Q: The target is a YbaB/EbfC family DNA-binding protein from Mycetocola.

Target sequence: MIQDPDEVLAGIDEDVRRAERRMAAQAQLVETMGQLRGIATDRGRDITVEVDTSGAITNLKLTDRATALGGTKLAPEILRVVADARGNLQEQMLASAQELLGEDDPALGALRAEVEDHRERQERAAGFHGEGLRVDGPRLGGPRPGGPRLGDPR

Starting minibinder: SNEELAKIYNEFRKALAELIKLKNELVEEEDPEKRAEIIEEIFDVFRDLKKYLEDKLEEWKDVDPLIAAAITMLIGLTDSLSDLFEERIKEAYG

Modelled complex:
């Protein structure tokens, strides 16, 4: 049978409807995932950090014991807990997306790529503040101070 | 952020509506020269939409990975739909 050009072009209607349905599904996924928060605490339960999906810190709690460490020892521990909170959130986001989309959906790949790219930029930015010169950052009492030579004394 | 993404989705929907309008005009047109003009308009819509989305991706990729991912997915939808339009138009006339 000879195919009518009008019938061929009518297929565009379904192509467009499918694209619109895919957009709507991804919009709902993005809205759902945007409500997730990453939370982490250190071993001693002295530091708790909450982050949002952009990686911003939305809550930071410190015990009196943590504040007694002094800033030189406390700062690298806070940064470690921040990194943990961000990692936990990434894990939650990807698990939620996989559950909703299924393993083979290309949108899952797009999400992984953007989340990883953002995390790499955040880690690179943290290193530019001298955090790559960080003192021994165990839970408490690191022996090496962060001294001014890490500083951008200037 | 939710407001900005809603605007982006709205622009995508507007482009889809324009594409359907142009497709309907294409179906009604019998003059080959005017058909070519309508086809050019169709792919101008795709080009303008893709440029808009790419500009928004640059704005958001360092700010919010969910918004960046959503825009990246819309760019993929735009490209896929453009390919389908091209295939259908070639099959119909070509």
């Amino acid at each position: 049978m000879i195919q009518d050009p009008d019938e061929v072009l009518a297929g565009i209607d379904e192509d467009v409807r499918r694209a619109e349905r895919r957009m709507a599904a991804q919009a709902q996924l993005v809205e759902t995932m945007g409500q997730l928060r990453g939370i982490a605490t250190d071993r001693g339960r002295d530091i708790t950090v909450e982050v949002d999906t952009s990686g911003a810190i939305t809550n930071l709690k410190l015990t009196d014991r943590a504040t007694a460490l002094g800033g030189t020892k406390l700062a690298p521990e806070i940064l470690r807990v921040v990194a943990d909170a961000r990692g936990n959130l990434q894990e939650q986001m990807l698990a939620s997306a996989q559950e909703l989309l299924g393993e083979d959906d290309p949108a899952l790949g797009a999400l992984r790529a953007e989340v990883e790219d953002h995390r790499e930029r955040q880690e690179r930015a943290a290193g530019f503040h001298g955090e790559g010169l960080r003192v021994d950052g165990p839970r408490l009492g690191g022996p090496r101070p962060g001294g001014p030579r890490l500083g951008d004394p200037r | 952020s939710n407001e900005e993404l809603a605007k982006i989705y709205n622009e995508f929907r507007k482009a889809l509506a324009e594409l359907i309008k142009l497709k309907n005009e294409l179906v009604e047109e019998e003059d080959p020269e005017k058909r070519a003009e309508i086809i050019e308009e169709i792919f101008d819509v795709f080009r303008d939409l893709k440029k808009y989305l790419e500009d928004k991706l640059e704005e958001w990729k360092d700010v919010d990975p969910l918004i960046a991912a959503a825009i990246t997915m819309l760019i993929g939808l735009t490209d896929s739909l453009s390919d389908l339009f091209e295939e259908r138009i070639k099959e119909a006339y070509g």

A: All structures and binding effects here are computed, and would need confirming by experiment.

Q: What does D64N do to the binder?

A: Predicted binding is essentially unchanged. Neither Asp64 nor Asn64 holds a steady contact with the target from this loop, so the starting design remains the current lead.

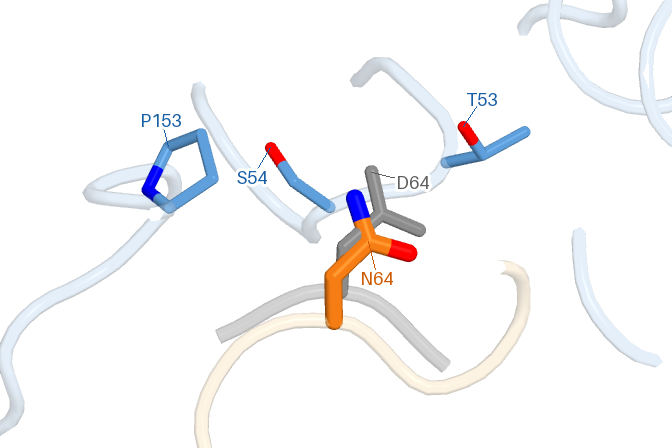
D64N near target Thr53 and Ser54, with the old side chain gray, the new one orange and target residues blue. Each close-up shows one of several predicted models, with close polar atoms joined by dashes; the description keeps to bonds found in a majority of the models.

Q: How does K61R/P65Q fare?

A: It ranks better and becomes the current lead. In helix 2, Lys61 had a backbone-mediated hydrogen bond with target Arg121. Arg61 packs against that residue, despite their like charges, and forms a salt bridge with target Glu114.

In helix 3, Pro65 rested on the target's Thr53, Val115 and His118, whereas Gln65 hydrogen-bonds to its Gln90 and lies against Met93. Either new polar link could help, but this mutant cannot separate them.

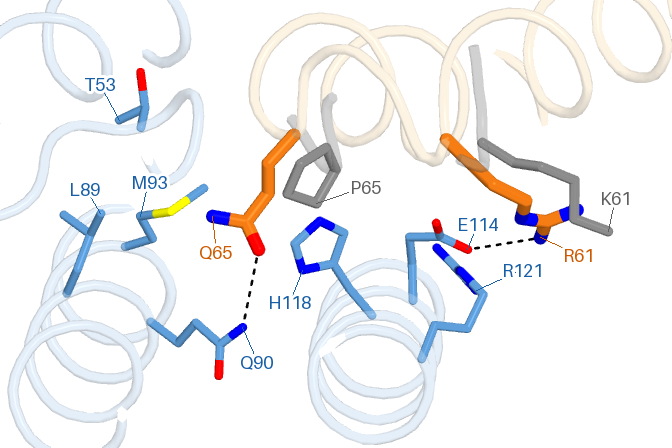
K61R/P65Q with target Thr53, Gln90, Met93, Glu114, His118 and Arg121.

Q: What about E91Q, near the end of helix 3?

A: It ranks level with the current lead and is not kept. Both side chains lie against target Val8, a contact that probably has no use for the charge.

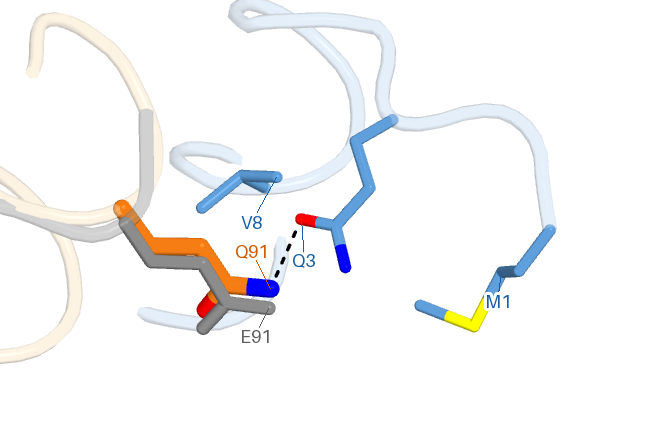
E91Q with target Met1, Gln3 and Val8.

Q: And I20V/S80F?

A: No real change in affinity is expected, so the current lead stands. In helix 1, Ile20 reaches target Asp13 and Val16, while the shorter Val20 reaches only Val16. In helix 3, Ser80 only grazed the target, and Phe80 settles against its Pro106. The loss and gain may cancel, or both may be minor.

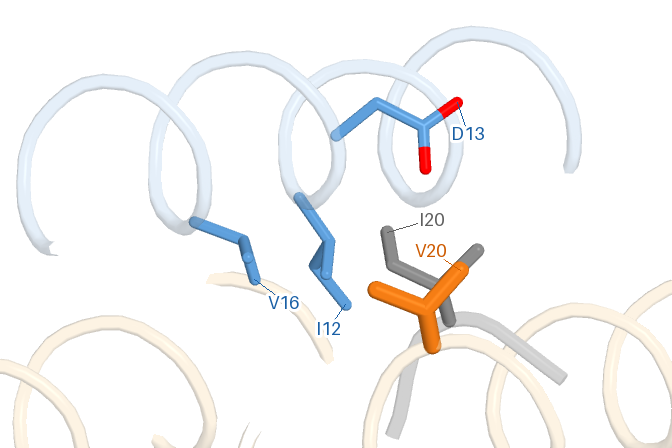
I20V with target Ile12, Asp13 and Val16.

Q: What happens with K23E/L81Y?

A: Predicted binding stays about the same, and neither mutation is carried forward. Glu23 in helix 1 still touches target Ile12 but loses the salt bridge Lys23 made with Asp13. Tyr81 in helix 3 covers target Asp15, Val16 and Ala19, as leucine did. The salt bridge seems dispensable, though the binder also shifts on the target, which blurs the comparison.

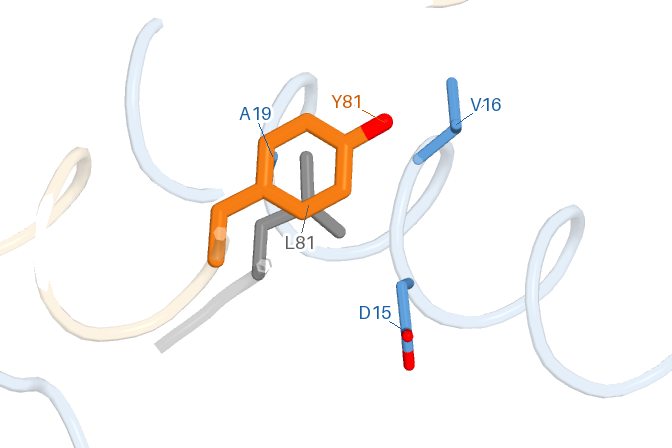
L81Y with target Asp15, Val16 and Ala19.

Q: How does M73Q/Y93E compare?

A: This mutant ranks worse and is dropped. Met73, in the middle of helix 3, fits against target Gln26, Leu29 and Ala107. Gln73 adds a hydrogen bond to Gln26 but loses Leu29. At the helix's end, Tyr93 lay on target Pro5 and Leu9, and Glu93 finds no lasting partner. Both mutations take away hydrophobic contact, a plausible cause, though their shares are unknown.

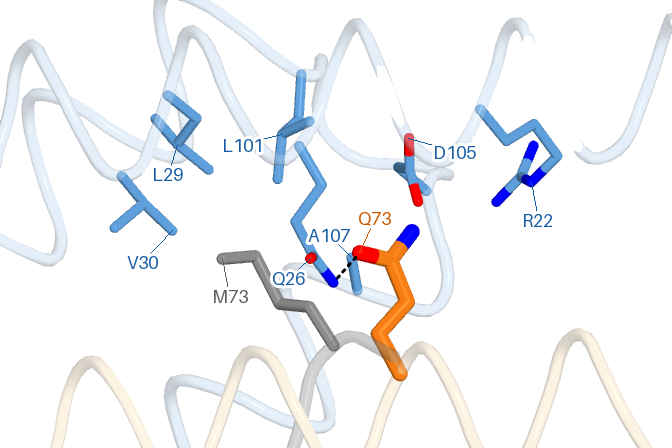
M73Q with target Arg22, Gln26, Leu29, Val30 and Ala107.

Q: What does L74I do?

A: The ranking hardly moves, and Leu74 stays. That helix 3 leucine leans on target Met23, while isoleucine, branched closer to the backbone, only brushes Gln26. This Met23 contact apparently contributes little.

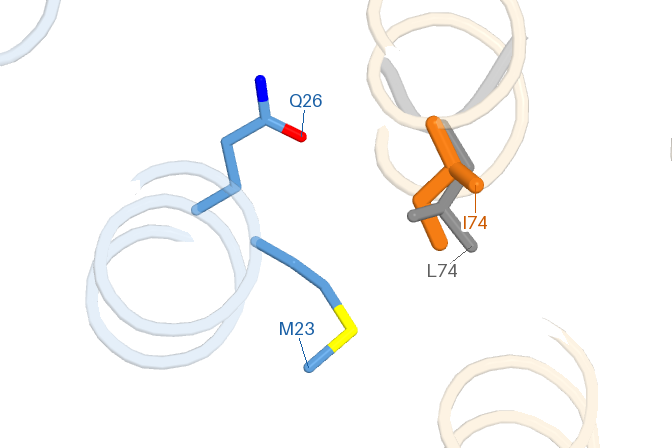
L74I with target Met23 and Gln26.

Q: What is the result of L66I/L77Q, both in helix 3?

A: Predicted binding is weaker, so the current lead holds. Leu66 touches target Val30, Met33 and Gly34; Ile66 gives up Gly34 but adds Thr53 and Met93. Leu77 spans target Arg22 and Met23, and Gln77 retains only Arg22. A polar amide may suit that spot poorly, but the isoleucine could also be responsible.

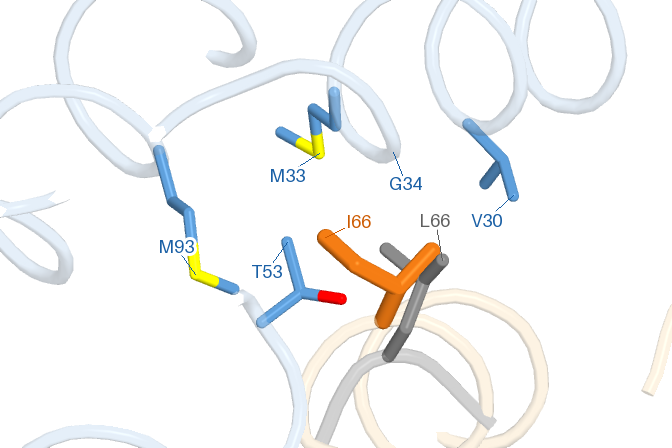
L66I with target Val30, Met33, Gly34, Thr53 and Met93.

Q: And Y9E/I20L, in helix 1?

A: It ranks about the same and is set aside. Tyr9 rests on target Met23 and Ala27, which Glu9 scarcely reaches, while Leu20 keeps isoleucine's contacts with target Asp13 and Val16. The contacts do not explain why losing the aromatic ring has no evident cost.

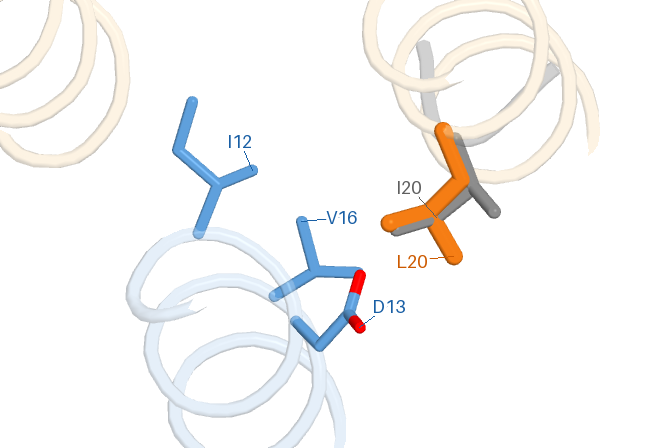
I20L with target Ile12, Asp13 and Val16.

Q: What about L66N?

A: This mutation is expected to enhance affinity, and it joins K61R/P65Q in the current lead. Asn66 keeps leucine's contacts with target Val30, Met33 and Gly34, adds Thr53, and hydrogen-bonds to the backbone of Val30. The binder's Asp64 and the backbone of its Gln65 now hydrogen-bond to Thr53 as well. The small amide probably satisfies a backbone group that leucine could only cover, helping to seat the start of helix 3.

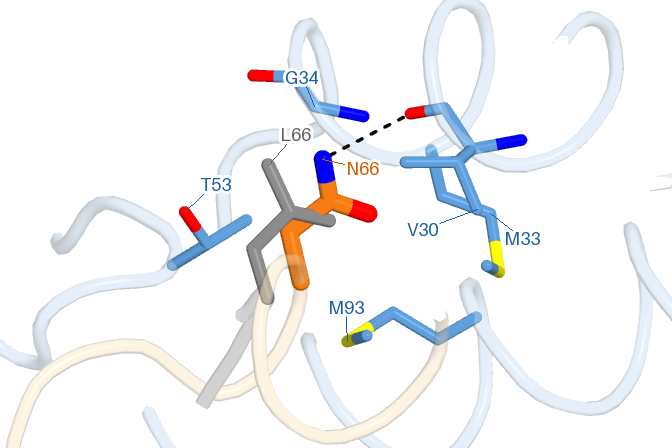
L66N with target Val30, Met33, Gly34, Thr53 and Met93.

Q: How does L84A fare?

A: Predicted binding is much as before, and Leu84 is retained. Alanine still touches target Asp15 from helix 3, so leucine's extra bulk seems to offer little beside that charged residue.

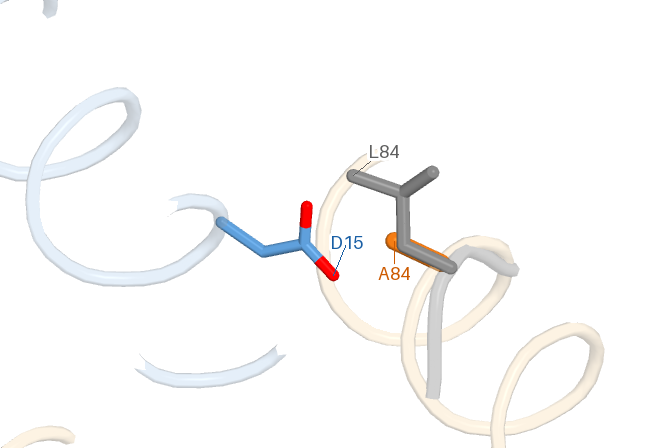
L84A with target Asp15.

Q: What comes of D62E/A70T?

A: The pair is expected to reduce affinity and is not adopted. Asp62, in the loop, packs against target Arg121 and forms a salt bridge with it. The longer Glu62 bridges to both Arg121 and Arg86, but the binder's neighboring Arg61 loses packing against target Glu114 and Arg121, along with a backbone-mediated hydrogen bond to His118.

In helix 3, Ala70 sits against target Val30, whereas Thr70 makes only glancing contact. Either disturbance might outweigh the added salt bridge.

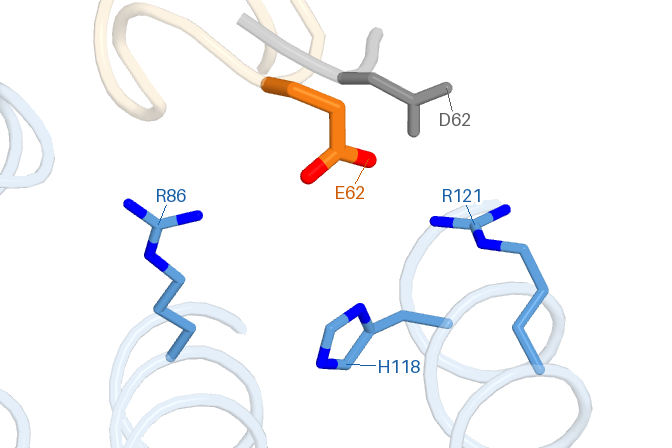
D62E with target Arg86, His118 and Arg121.

Q: What about M73S/L77Q?

A: Predicted binding is far weaker, and the current lead is unchanged. Ser73 hydrogen-bonds to target Gln26 and touches Ala107, but gives up methionine's packing on Gln26 and Leu29. Gln77 only skims target Arg22, Met23 and Gln26, where Leu77 fitted closely.

These positions are one helical turn apart, so together the mutations likely strip a continuous hydrophobic patch. Every mutant with a polar residue at either site ranks worse, though none changes one site alone.

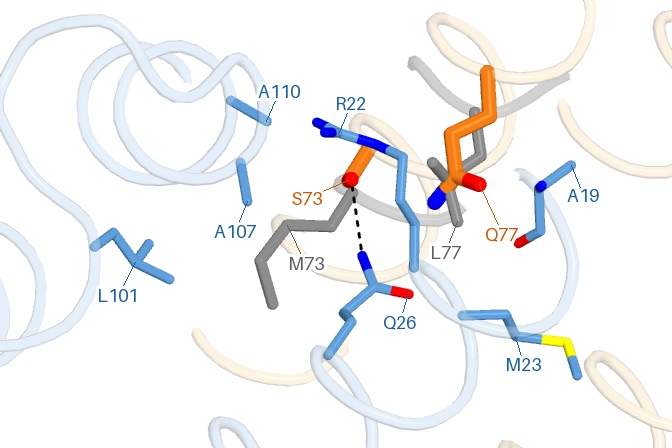
M73S/L77Q with target Ala19, Arg22, Met23, Gln26 and Ala107.

Q: What does Q65P do?

A: It ranks far worse, so Gln65 stays. Glutamine hydrogen-bonds to target Gln90, lies against Met93 and His118, and makes a backbone-to-backbone hydrogen bond with Thr53. Proline touches just target Ser54 and His118, and the link from the binder's Asp64 to Thr53 also disappears.

Proline has neither a backbone NH nor a polar side chain, which probably explains why this network comes apart. As a single mutation, it shows that position 65 matters in its own right in the current lead.

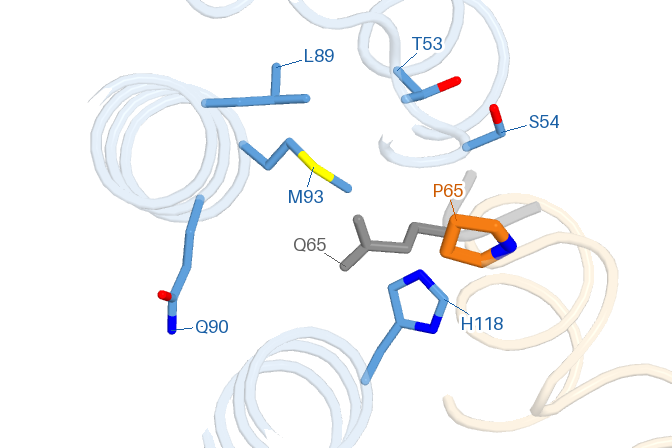
Q65P with target Thr53, Ser54, Gln90, Met93 and His118.

Q: And R13Q?

A: Affinity is expected to stay similar, and the mutation is not kept. Arg13 and Gln13 both lie against target Met23 from helix 1, so the contact probably relies on the side chain's carbon atoms more than its charge.

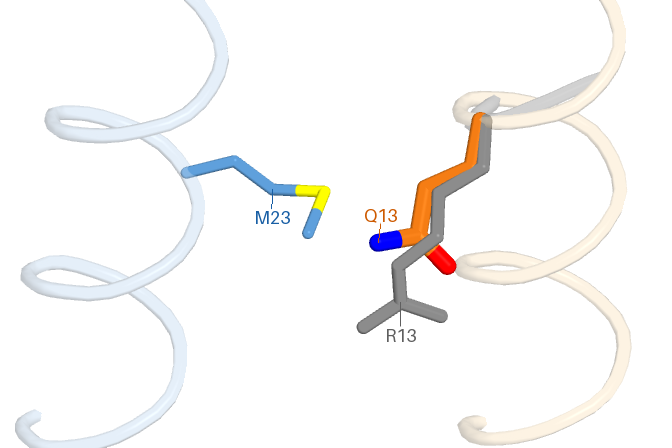
R13Q with target Met23.

Q: How does G76A/F85I compare?

A: Predicted binding is stronger, making this the current lead. Gly76 had no steady contact, while the methyl group of Ala76 meets target Ala107. Alanine also generally stabilizes a helix relative to glycine. Farther along helix 3, Phe85 covered target Ile12 and Val16, and Ile85 keeps only Ile12. The binder's Leu77 gains target Ala19 but loses Gln26. The helix may be settling more favorably, though neither mutation can be credited separately.

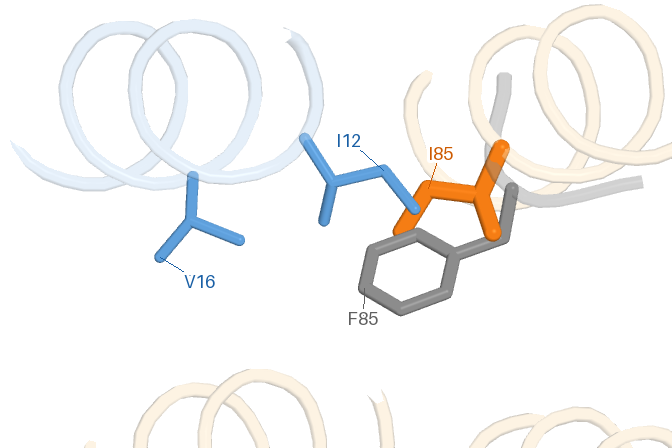
F85I with target Ile12 and Val16.

Q: Which design is best overall?

A: The one carrying K61R/P65Q/L66N/G76A/F85I. It ranks far better than the starting design, and its interface is predicted with confidence.

Final sequence: SNEELAKIYNEFRKALAELIKLKNELVEEEDPEKRAEIIEEIFDVFRDLKKYLEDKLEEWRDVDQNIAAAITMLIALTDSLSDLIEERIKEAYG

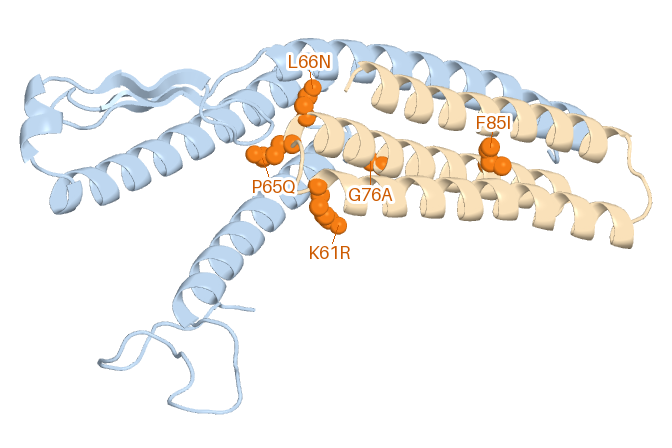
The final complex, with the target pale blue, the binder pale orange and side chains that differ from the start as orange spheres.

Q: What does this target want from a binder?

A: The predictions favor a polar anchor at the start of helix 3, followed by a largely hydrophobic face. The clearest evidence is for the binder's Gln65, hydrogen-bonding to target Thr53 and Gln90, and Asn66, bonding to the backbone of target Val30. Nearby, Arg61 and Asp62 complement target Glu114 and Arg121.

With less certainty, they favor hydrophobic Met73 and Leu77 against the target's helix from Ala19 to Leu29, small Ala70 and Ala76 against its Val30 and Ala107, and Ile85 against its Ile12. Helix 1 lines the same target helix but tolerates the mutations tried, as do binder positions 74, 84 and 91.

The predictions argue against proline at 65, polar replacements at 73 and 77, and the D62E/A70T and M73Q/Y93E pairs. An added hydrogen bond or salt bridge appears to be a poor trade when close packing is lost with it.